A binder for the Fe/B12 periplasmic-binding domain-containing protein of Pseudonocardia faced a mixed chemical problem. The site combined nonpolar side chains, which shed water when covered, with charged and polar groups, which need new partners if their water is taken away. Structures and outcomes alike were computed rather than measured, each effect coming from a comparison of predicted interfaces.

The target sequence: MPPTGGEDPRSQPARTAALTGVISDAGGGGRRAFIDATGASVSLPPSIRRFVATDEVVGGLLSALGGDVVGCAGSLDGVAAVGEQRAPDLRAVAALKPDVIVTGAVERAHDLVDARLVAALRRVAPVIAVDTGRPAAAGADLRALLGRGTAAPSTAKPPRPRPPAPNRSPGPPSTTPDLF

The starting binder, a 93-residue miniprotein: SKEEEKVKKEIKELVRELIEIFKKEGSEYAKRIIRILELLADFAEEGYIKVIFFLARYIVKLARKDGSIKNLKKVEKIVKKIEKKIKKLKKLS

Here is the predicted structure of the unmutated complex.
């Protein structure tokens, strides 16, 4: 019974005749939950090879870290274009058969021109957000997606929903007069 | 290492110089480039060599696309200095 959240393993957009749920790698130890920058728990296949990025920065980061970026919204050298920055073309994305679609994040939401695109993209493949405004967290998330341990359990240290308190960083008044 | 930290600091100083150039431009396009420069500085601190190389080249790509950038030659010169420092950082890591 898929949850309305849409991160269920039922996100297998292959042609109906193919019943592509069969292509999930049963020998890979099953699917893994990944907590993305929006705080959503996303069910990822055990083996991730083909990435689509929804903007040039995300695509470039993935590629620079050794990922196989088969498509990128916008223009990224050597990578098939799948629409404009943060506005991917659904048919172009689907034609590339990605294992994961990666977006940026803004205020714990997917960085897309139209928020409704998230649900449409999830019909093609799992969709995760990476917060490029937090480089250490972004680097860790991207390496987890790319590290040969795609079977590495994201549950080992699932961060709670990102970002837990965006305006809490200045909470401590710490107005100690360090130096005047 | 101390040498790595010195090179990271030099990269950040060059990034800051670029940010000042684009602040004087004031356009929405320049603001986008400033954000990418801030990402470069943050990833440089983390030591992501290939990422900061990509971002440095991406900044030039963006600057070239915007025909209104008045200091393109100066921007390209500074980015070239950044690329040299990234190569040095790569050798130290």
């Amino acid at each position: 019974m898929p949850p309305t959240g849409g991160e269920d393993p039922r996100s297998q957009p292959a042609r109906t005749a193919a019943l592509t749920g069969v292509i999930s790698d049963a020998g890979g130890g099953g699917r893994r939950a990944f907590i993305d920058a929006t705080g959503a728990s996303v069910s990822l296949p055990p083996s991730i090879r083909r990435f689509v990025a929804t903007d040039e920065v995300v695509g470039g980061l993935l590629s620079a870290l050794g990922g196989d970026v088969v498509g990128c919204a916008g223009s990224l050298d050597g990578v098939a274009a799948v629409g404009e920055q943060r506005a991917p073309d659904l048919r172009a994305v689907a034609a590339l058969k990605p294992d994961v679609i990666v977006t940026g994040a803004v205020e714990r939401a997917h960085d897309l021109v139209d928020a409704r695109l998230v649900a449409a993209l999830r019909r093609v493949a799992p969709v995760i957000a990476v917060d490029t405004g937090r480089p250490a967290a972004a680097g860790a998330d991207l390496r987890a997606l790319l590290g040969r341990g795609t079977a590495a359990p994201s549950t080992a240290k699932p961060p709670r929903p990102r970002p837990p308190a965006p305006n809490r960083s200045p909470g401590p008044p710490s107005t100690t007069p360090d130096l005047f | 290492s101390k040498e790595e930290e010195k090179v990271k600091k030099e990269i950040k100083e060059l990034v800051r110089e670029l940010i000042e150039i684009f602040k004087k431009e004031g356009s929405e396009y320049a603001k986008r480039i400033i954000r990418i420069l801030e990402l470069l500085a943050d990833f440089a601190e983390e030591g992501y060599i290939k990422v900061i190389f990509f971002l440095a080249r991406y900044i030039v790509k963006l600057a070239r696309k915007d025909g209104s950038i008045k200091n393109l030659k100066k921007v390209e010169k500074i980015v070239k200095k950044i690329e040299k420092k990234i190569k040095k950082l790569k050798k130290l890591s």

From the binder's second helix, Leu39 rested on target Thr132, Asp42 on target Pro135, and Phe43 on target Leu61 and Pro135. In the following loop, Tyr48 lay against target Leu65 and hydrogen-bonded to target Arg143. The third helix supplied Lys50, Val51, Phe54, Tyr58 and Lys61. Each candidate was made from, and compared with, the best design so far, called the reference.

The first candidate combined R32Y and L39R, and its predicted affinity declined sharply. Binder position 32, previously without a steady contact, now grazed target Val57 and Gln85. Arg39 kept the leucine's contact with target Thr132 and added a hydrogen bond, but the binder shifted. Bringing a charge to a largely nonpolar patch may have cost more than that bond repaid.

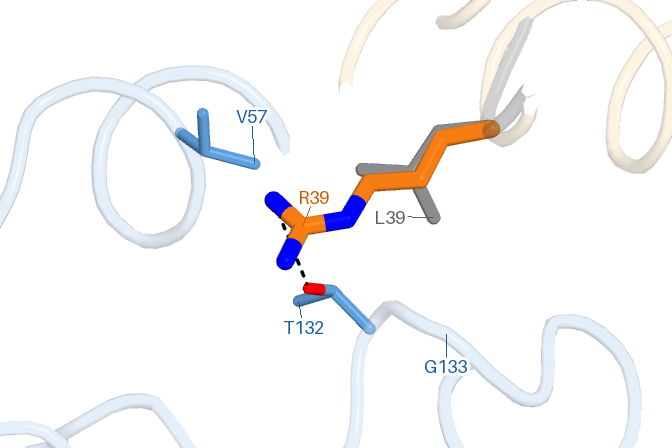
L39R near target Val57, Thr132 and Gly133, with the old side chain gray, the new one orange and target residues blue. The close-ups each come from a single predicted structure, whose polar contacts are dashed; the text goes by what most predictions agree on, which may be fewer bonds.

In the K50E and F54H candidate, modelled recognition of the target was much poorer. In the binder's third helix, Lys50 had lain against target Ala64, and Phe54 against target Gly60 and Leu76. No reliable pose emerged. Glycine leaves room for a broad hydrophobic ring, which the smaller, more polar histidine might have replaced badly, although the charge reversal could also have mattered.

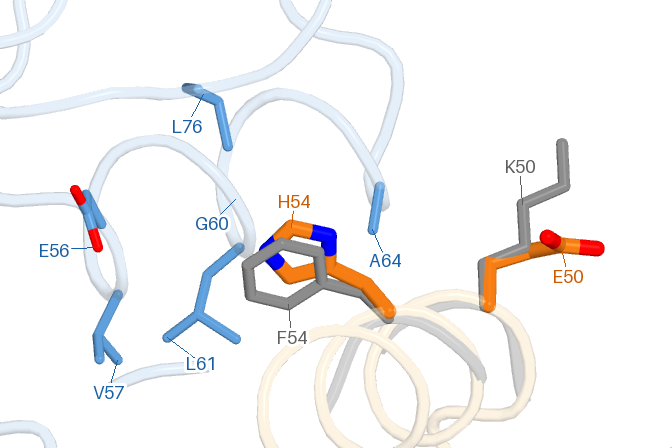
F54H and K50E with target Glu56, Val57, Gly60, Leu61, Ala64 and Leu76.

With R32K and L39P, the binder was expected to hold the target far more loosely, and it could not be placed with confidence. Binder Arg32 had made no lasting contact, whereas Leu39 had covered target Thr132. Proline lacks the backbone hydrogen that a helix needs, so it plausibly disturbed the second helix.

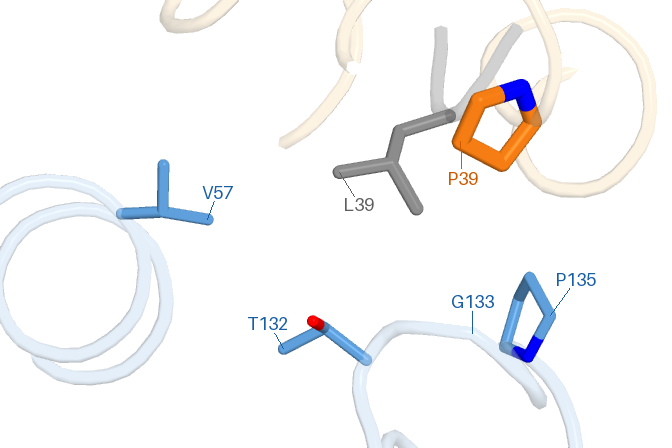
L39P beside target Val57, Thr132, Gly133 and Pro135.

Pairing D42E with F43D was likely a major setback. Both binder positions lost their hold on target Pro135, and position 43 also left target Leu61. Adjacent carboxylates were presumably poor partners for these hydrocarbon surfaces. The binder moved, and its new contacts did not compensate: Tyr29 hydrogen-bonded to target Gln85, Arg32 formed a salt bridge with target Asp111, and Ile33 met target Val57.

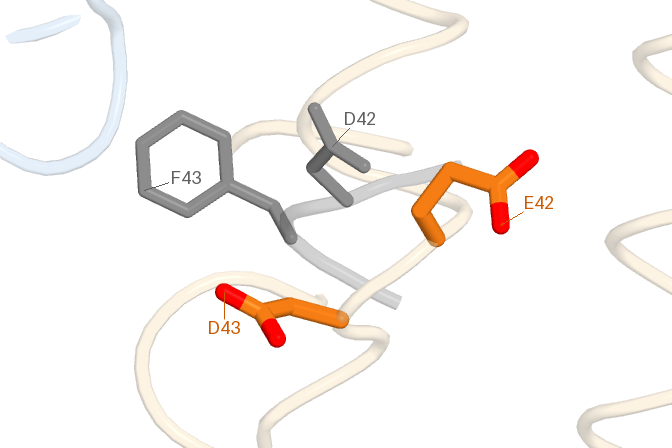
F43D and D42E, with no target residue near enough to be drawn.

The candidate carrying R35K and E38N was predicted to be a better binder than the reference. Neither position in the second helix had touched the target steadily. Afterwards Lys35 still did not, and Asn38 only brushed target Pro135. The pose shifted, but the contacts did not explain the gain. Both substitutions were carried forward.

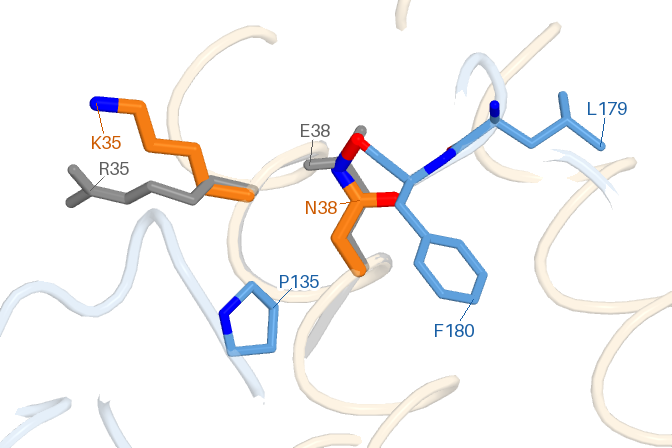
R35K and E38N with target Pro135, Leu179 and Phe180.

For the I69Y candidate, the computed affinity improved. This position, in the binder's fourth helix, had no steady target contact as either isoleucine or tyrosine. The pose changed, however, and binder Lys35 settled against target Gly133. The substitution therefore seemed to act indirectly, perhaps by adjusting how the helices sat together. This design became the reference.

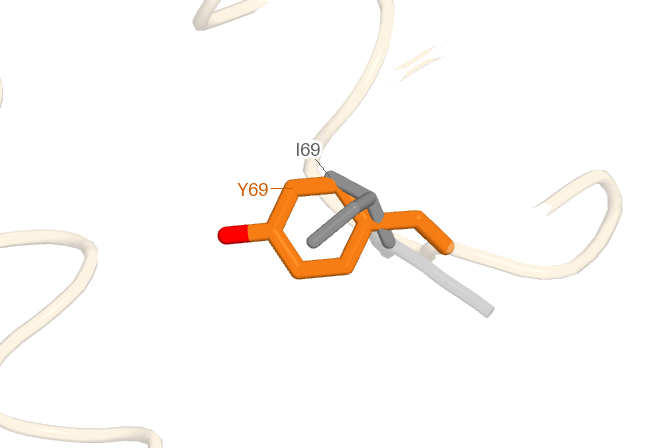
I69Y, with no target residue within drawing range.

In the candidate with F43A and L55Y, predicted recognition was far poorer. In the reference, binder Phe43 now lay on target Gly139, and binder Leu55 on target Leu61. Alanine removed a large nonpolar surface, while tyrosine added bulk and a hydroxyl at a leucine-to-leucine contact. Either could have explained why no convincing pose was found.

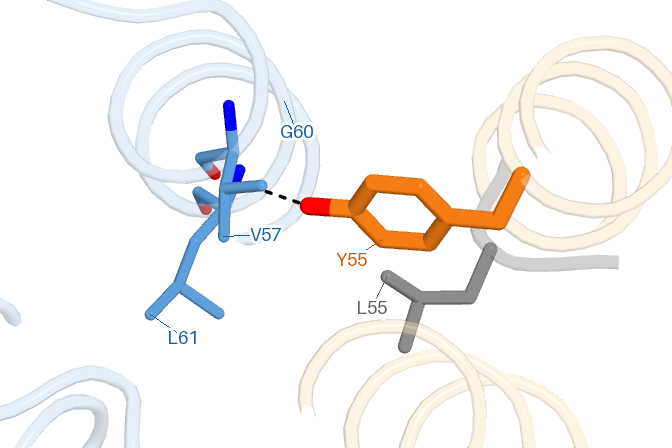
L55Y facing target Val57, Gly60 and Leu61.

Once L39W and K50W were introduced, the model had the binder gripping much more loosely. Trp39 retained the leucine's contacts with target Thr132 and Pro135, reached Val57 and hydrogen-bonded to the Thr132 backbone. Trp50, like the lysine, lay on target Ala64. As the binder shifted, its Phe43 gained target Pro135, but its Lys35 left target Gly133 and its Leu55 left target Leu61. The large rings apparently won local contact at the expense of the overall fit.

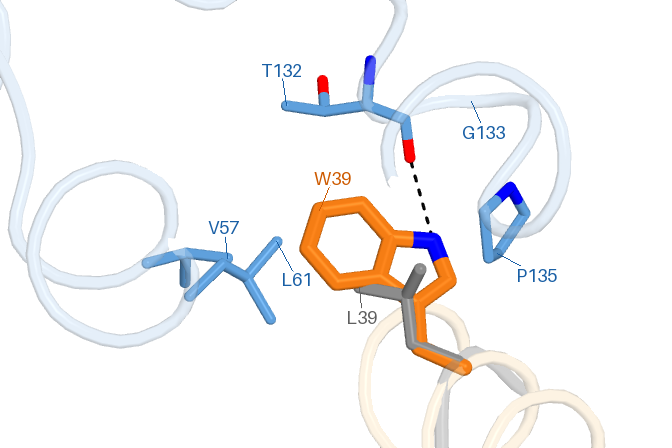
L39W among target Val57, Leu61, Thr132, Gly133 and Pro135.

Combining K35R with V51I was likely a step backward. Binder Lys35 had rested on target Thr132 and Gly133, but arginine found no steady partner. In the third helix, Ile51 kept the valine's contact with target Leu65 and exchanged Ala64 for Leu61. The binder took up a different pose, suggesting that even conservative substitutions could unseat it.

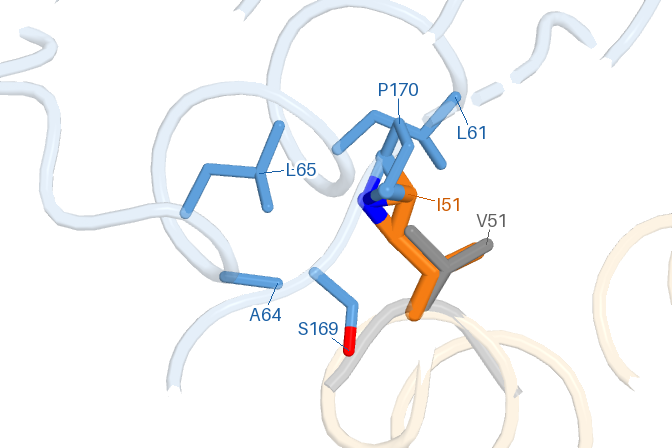
V51I with target Leu61, Ala64, Leu65, Ser169 and Pro170.

The Y58P candidate was modelled as a far worse binder than the reference, with no dependable pose. Binder Tyr58 had lain against target Glu56 and Val57 while hydrogen-bonding to Glu56 and Gln85, a good match for a spot where polar and nonpolar groups meet. Proline offered neither the aromatic ring nor the hydroxyl, and probably also strained the third helix.

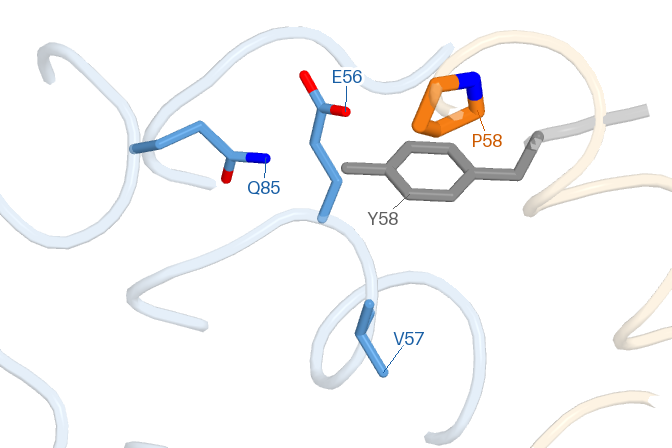
Y58P opposite target Glu56, Val57 and Gln85.

For the D42Y and F43Y candidate, predicted affinity held roughly steady. Binder Tyr42 covered target Ala136 as well as Pro135, which the aspartate had touched. Tyr43 traded the phenylalanine's packing on target Gly139 for glancing contact with Leu61, Ala138 and Gly139, and the pose shifted. A gain and a loss may have cancelled. The reference was unchanged.

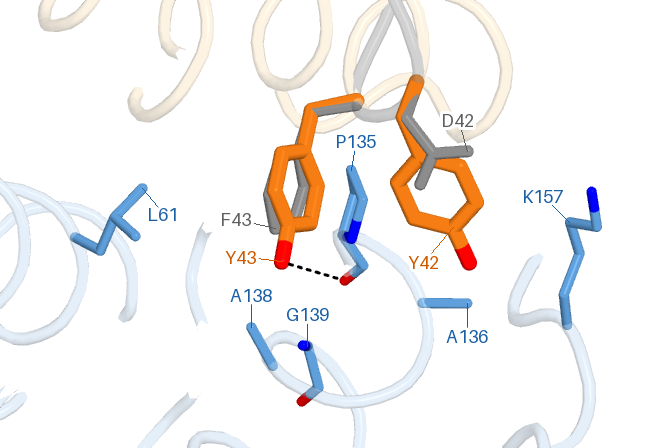
F43Y and D42Y with target Leu61, Pro135, Ala136, Ala138, Gly139 and Lys157.

With I36P and K50G, computed recognition was much weaker. Binder Ile36 had packed against target Val57, a contact that proline lost, and Gly50 scarcely reached target Ala64, where the lysine had rested. In the shifted pose, binder Tyr58 also lost its hydrogen bond to target Gln85. Both new residues disfavor helices, so both contacting helices may have suffered.

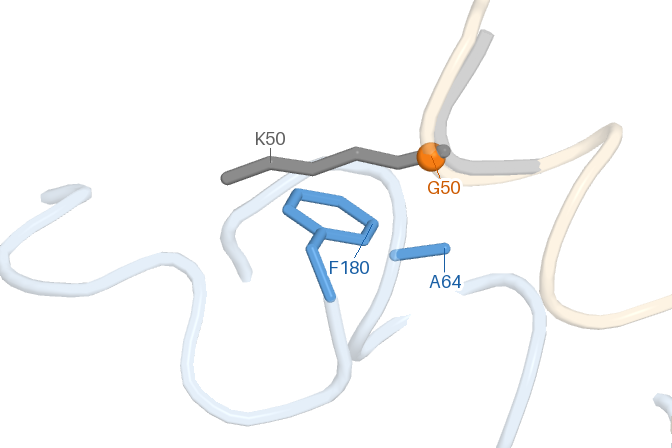
K50G near target Ala64 and Phe180.

Given K50W and Y58V, the binder was expected to bind far less tightly, and no trustworthy pose was obtained. Tryptophan replaced the flexible lysine over target Ala64. Valine could not reproduce the tyrosine's hydrogen bonds to target Glu56 and Gln85, and offered less surface to Val57. This fitted an important role for binder Tyr58 without isolating it.

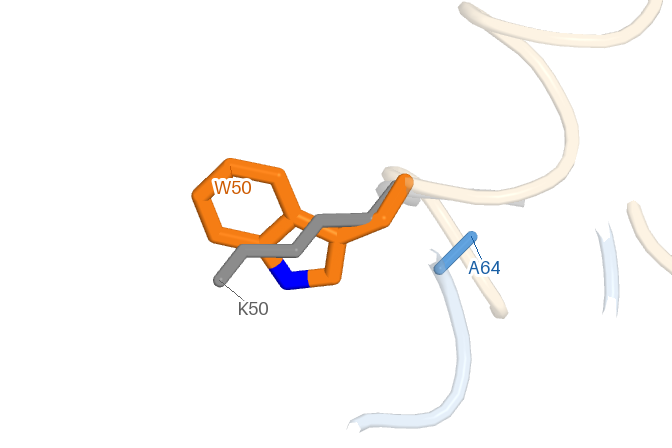
K50W beside target Ala64.

L39F together with K65R was likely a large setback. Binder Phe39 added target Leu61 to the leucine's contacts with Thr132 and Pro135. Binder Arg65 formed a salt bridge with target Glu56, which the lysine had only skimmed. Yet the pose shifted, and the binder lost its Lys61 salt bridge to that same glutamate, its Tyr58 bond to target Gln85 and its Lys35 contact with target Gly133. The new interactions seemed to displace more useful ones.

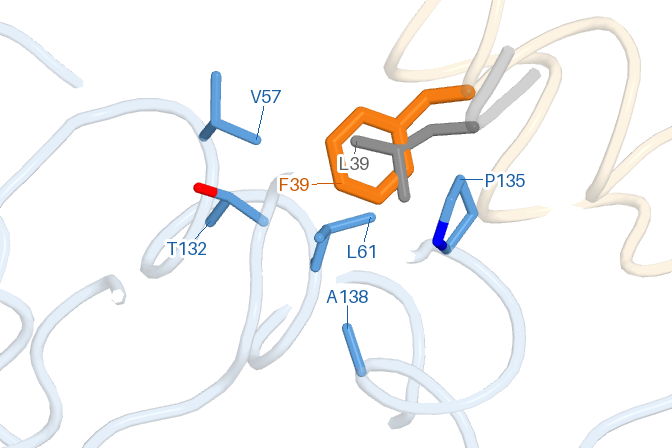
L39F with target Val57, Leu61, Thr132, Pro135 and Ala138.

The candidate with D42Y and V51A was predicted to bind better than the reference. Binder Tyr42 again extended the aspartate's contact with target Pro135 to Ala136. Where the valine had packed on target Ala64 and Leu65, Ala51 only lightly touched Leu61 and Ala64. The pose shifted, bringing binder Phe43 onto target Leu65 and binder Phe54 onto target Val57. The smaller side chain may have made room for these rings, though neither substitution was tested alone. Both were kept.

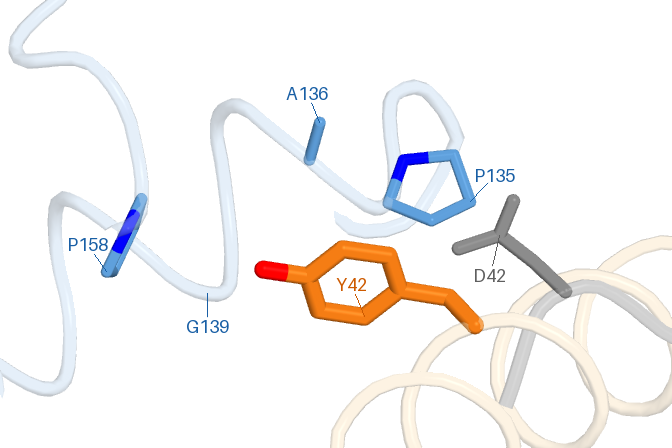
D42Y with target Pro135, Ala136, Gly139 and Pro158.

That candidate was the best overall. It carried R35K, E38N, D42Y, V51A and I69Y, had a confidently modelled interface, and was predicted to bind far better than the starting design.

The final sequence: SKEEEKVKKEIKELVRELIEIFKKEGSEYAKRIIKILNLLAYFAEEGYIKAIFFLARYIVKLARKDGSYKNLKKVEKIVKKIEKKIKKLKKLS

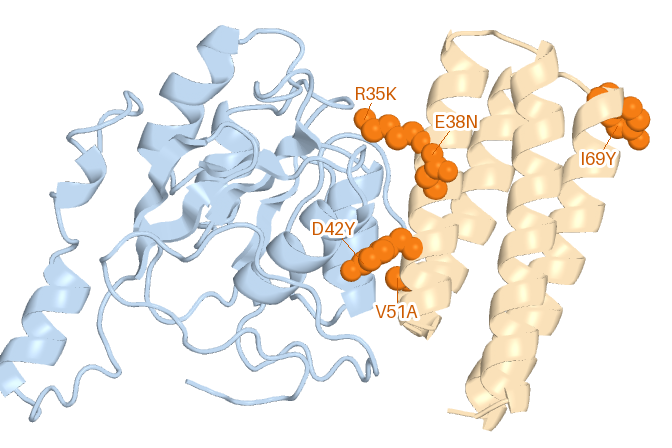
The final complex, with the target pale blue, the binder pale orange and side chains that differ from the start as orange spheres.

The predictions favored a closely fitted nonpolar center. Binder Ile36, Leu39, Phe43, Phe54 and Leu55 together covered target Val57, Gly60, Leu61, Leu65, Leu76, Thr132 and Pro135. Leucine appeared to suit position 39 and phenylalanine positions 43 and 54, although tyrosine at 43 was tolerated alongside Tyr42. A tyrosine at 42, lying over target Pro135 and Ala136, was favored in company with a small residue at 51.

Around that center, the models favored side chains that offered both hydrocarbon surface and a polar tip. Binder Tyr58 bonded to target Glu56 and Gln85, Tyr48 to target Arg143, and Lys61 to target Glu56 and the Ser75 backbone. Binder Lys35 rested on target Thr132 and Gly133, and Lys50 on target Ala64. Away from the interface, tyrosine was preferred to isoleucine at binder position 69.

With the caution that most substitutions came in pairs, the predictions argued against proline or glycine in the contacting helices, charge at 39 or 43, larger rings at 39, 50 or 55, and removing Tyr58. Above all, they favored keeping the existing contacts together over adding a new one that pulled the binder away from them.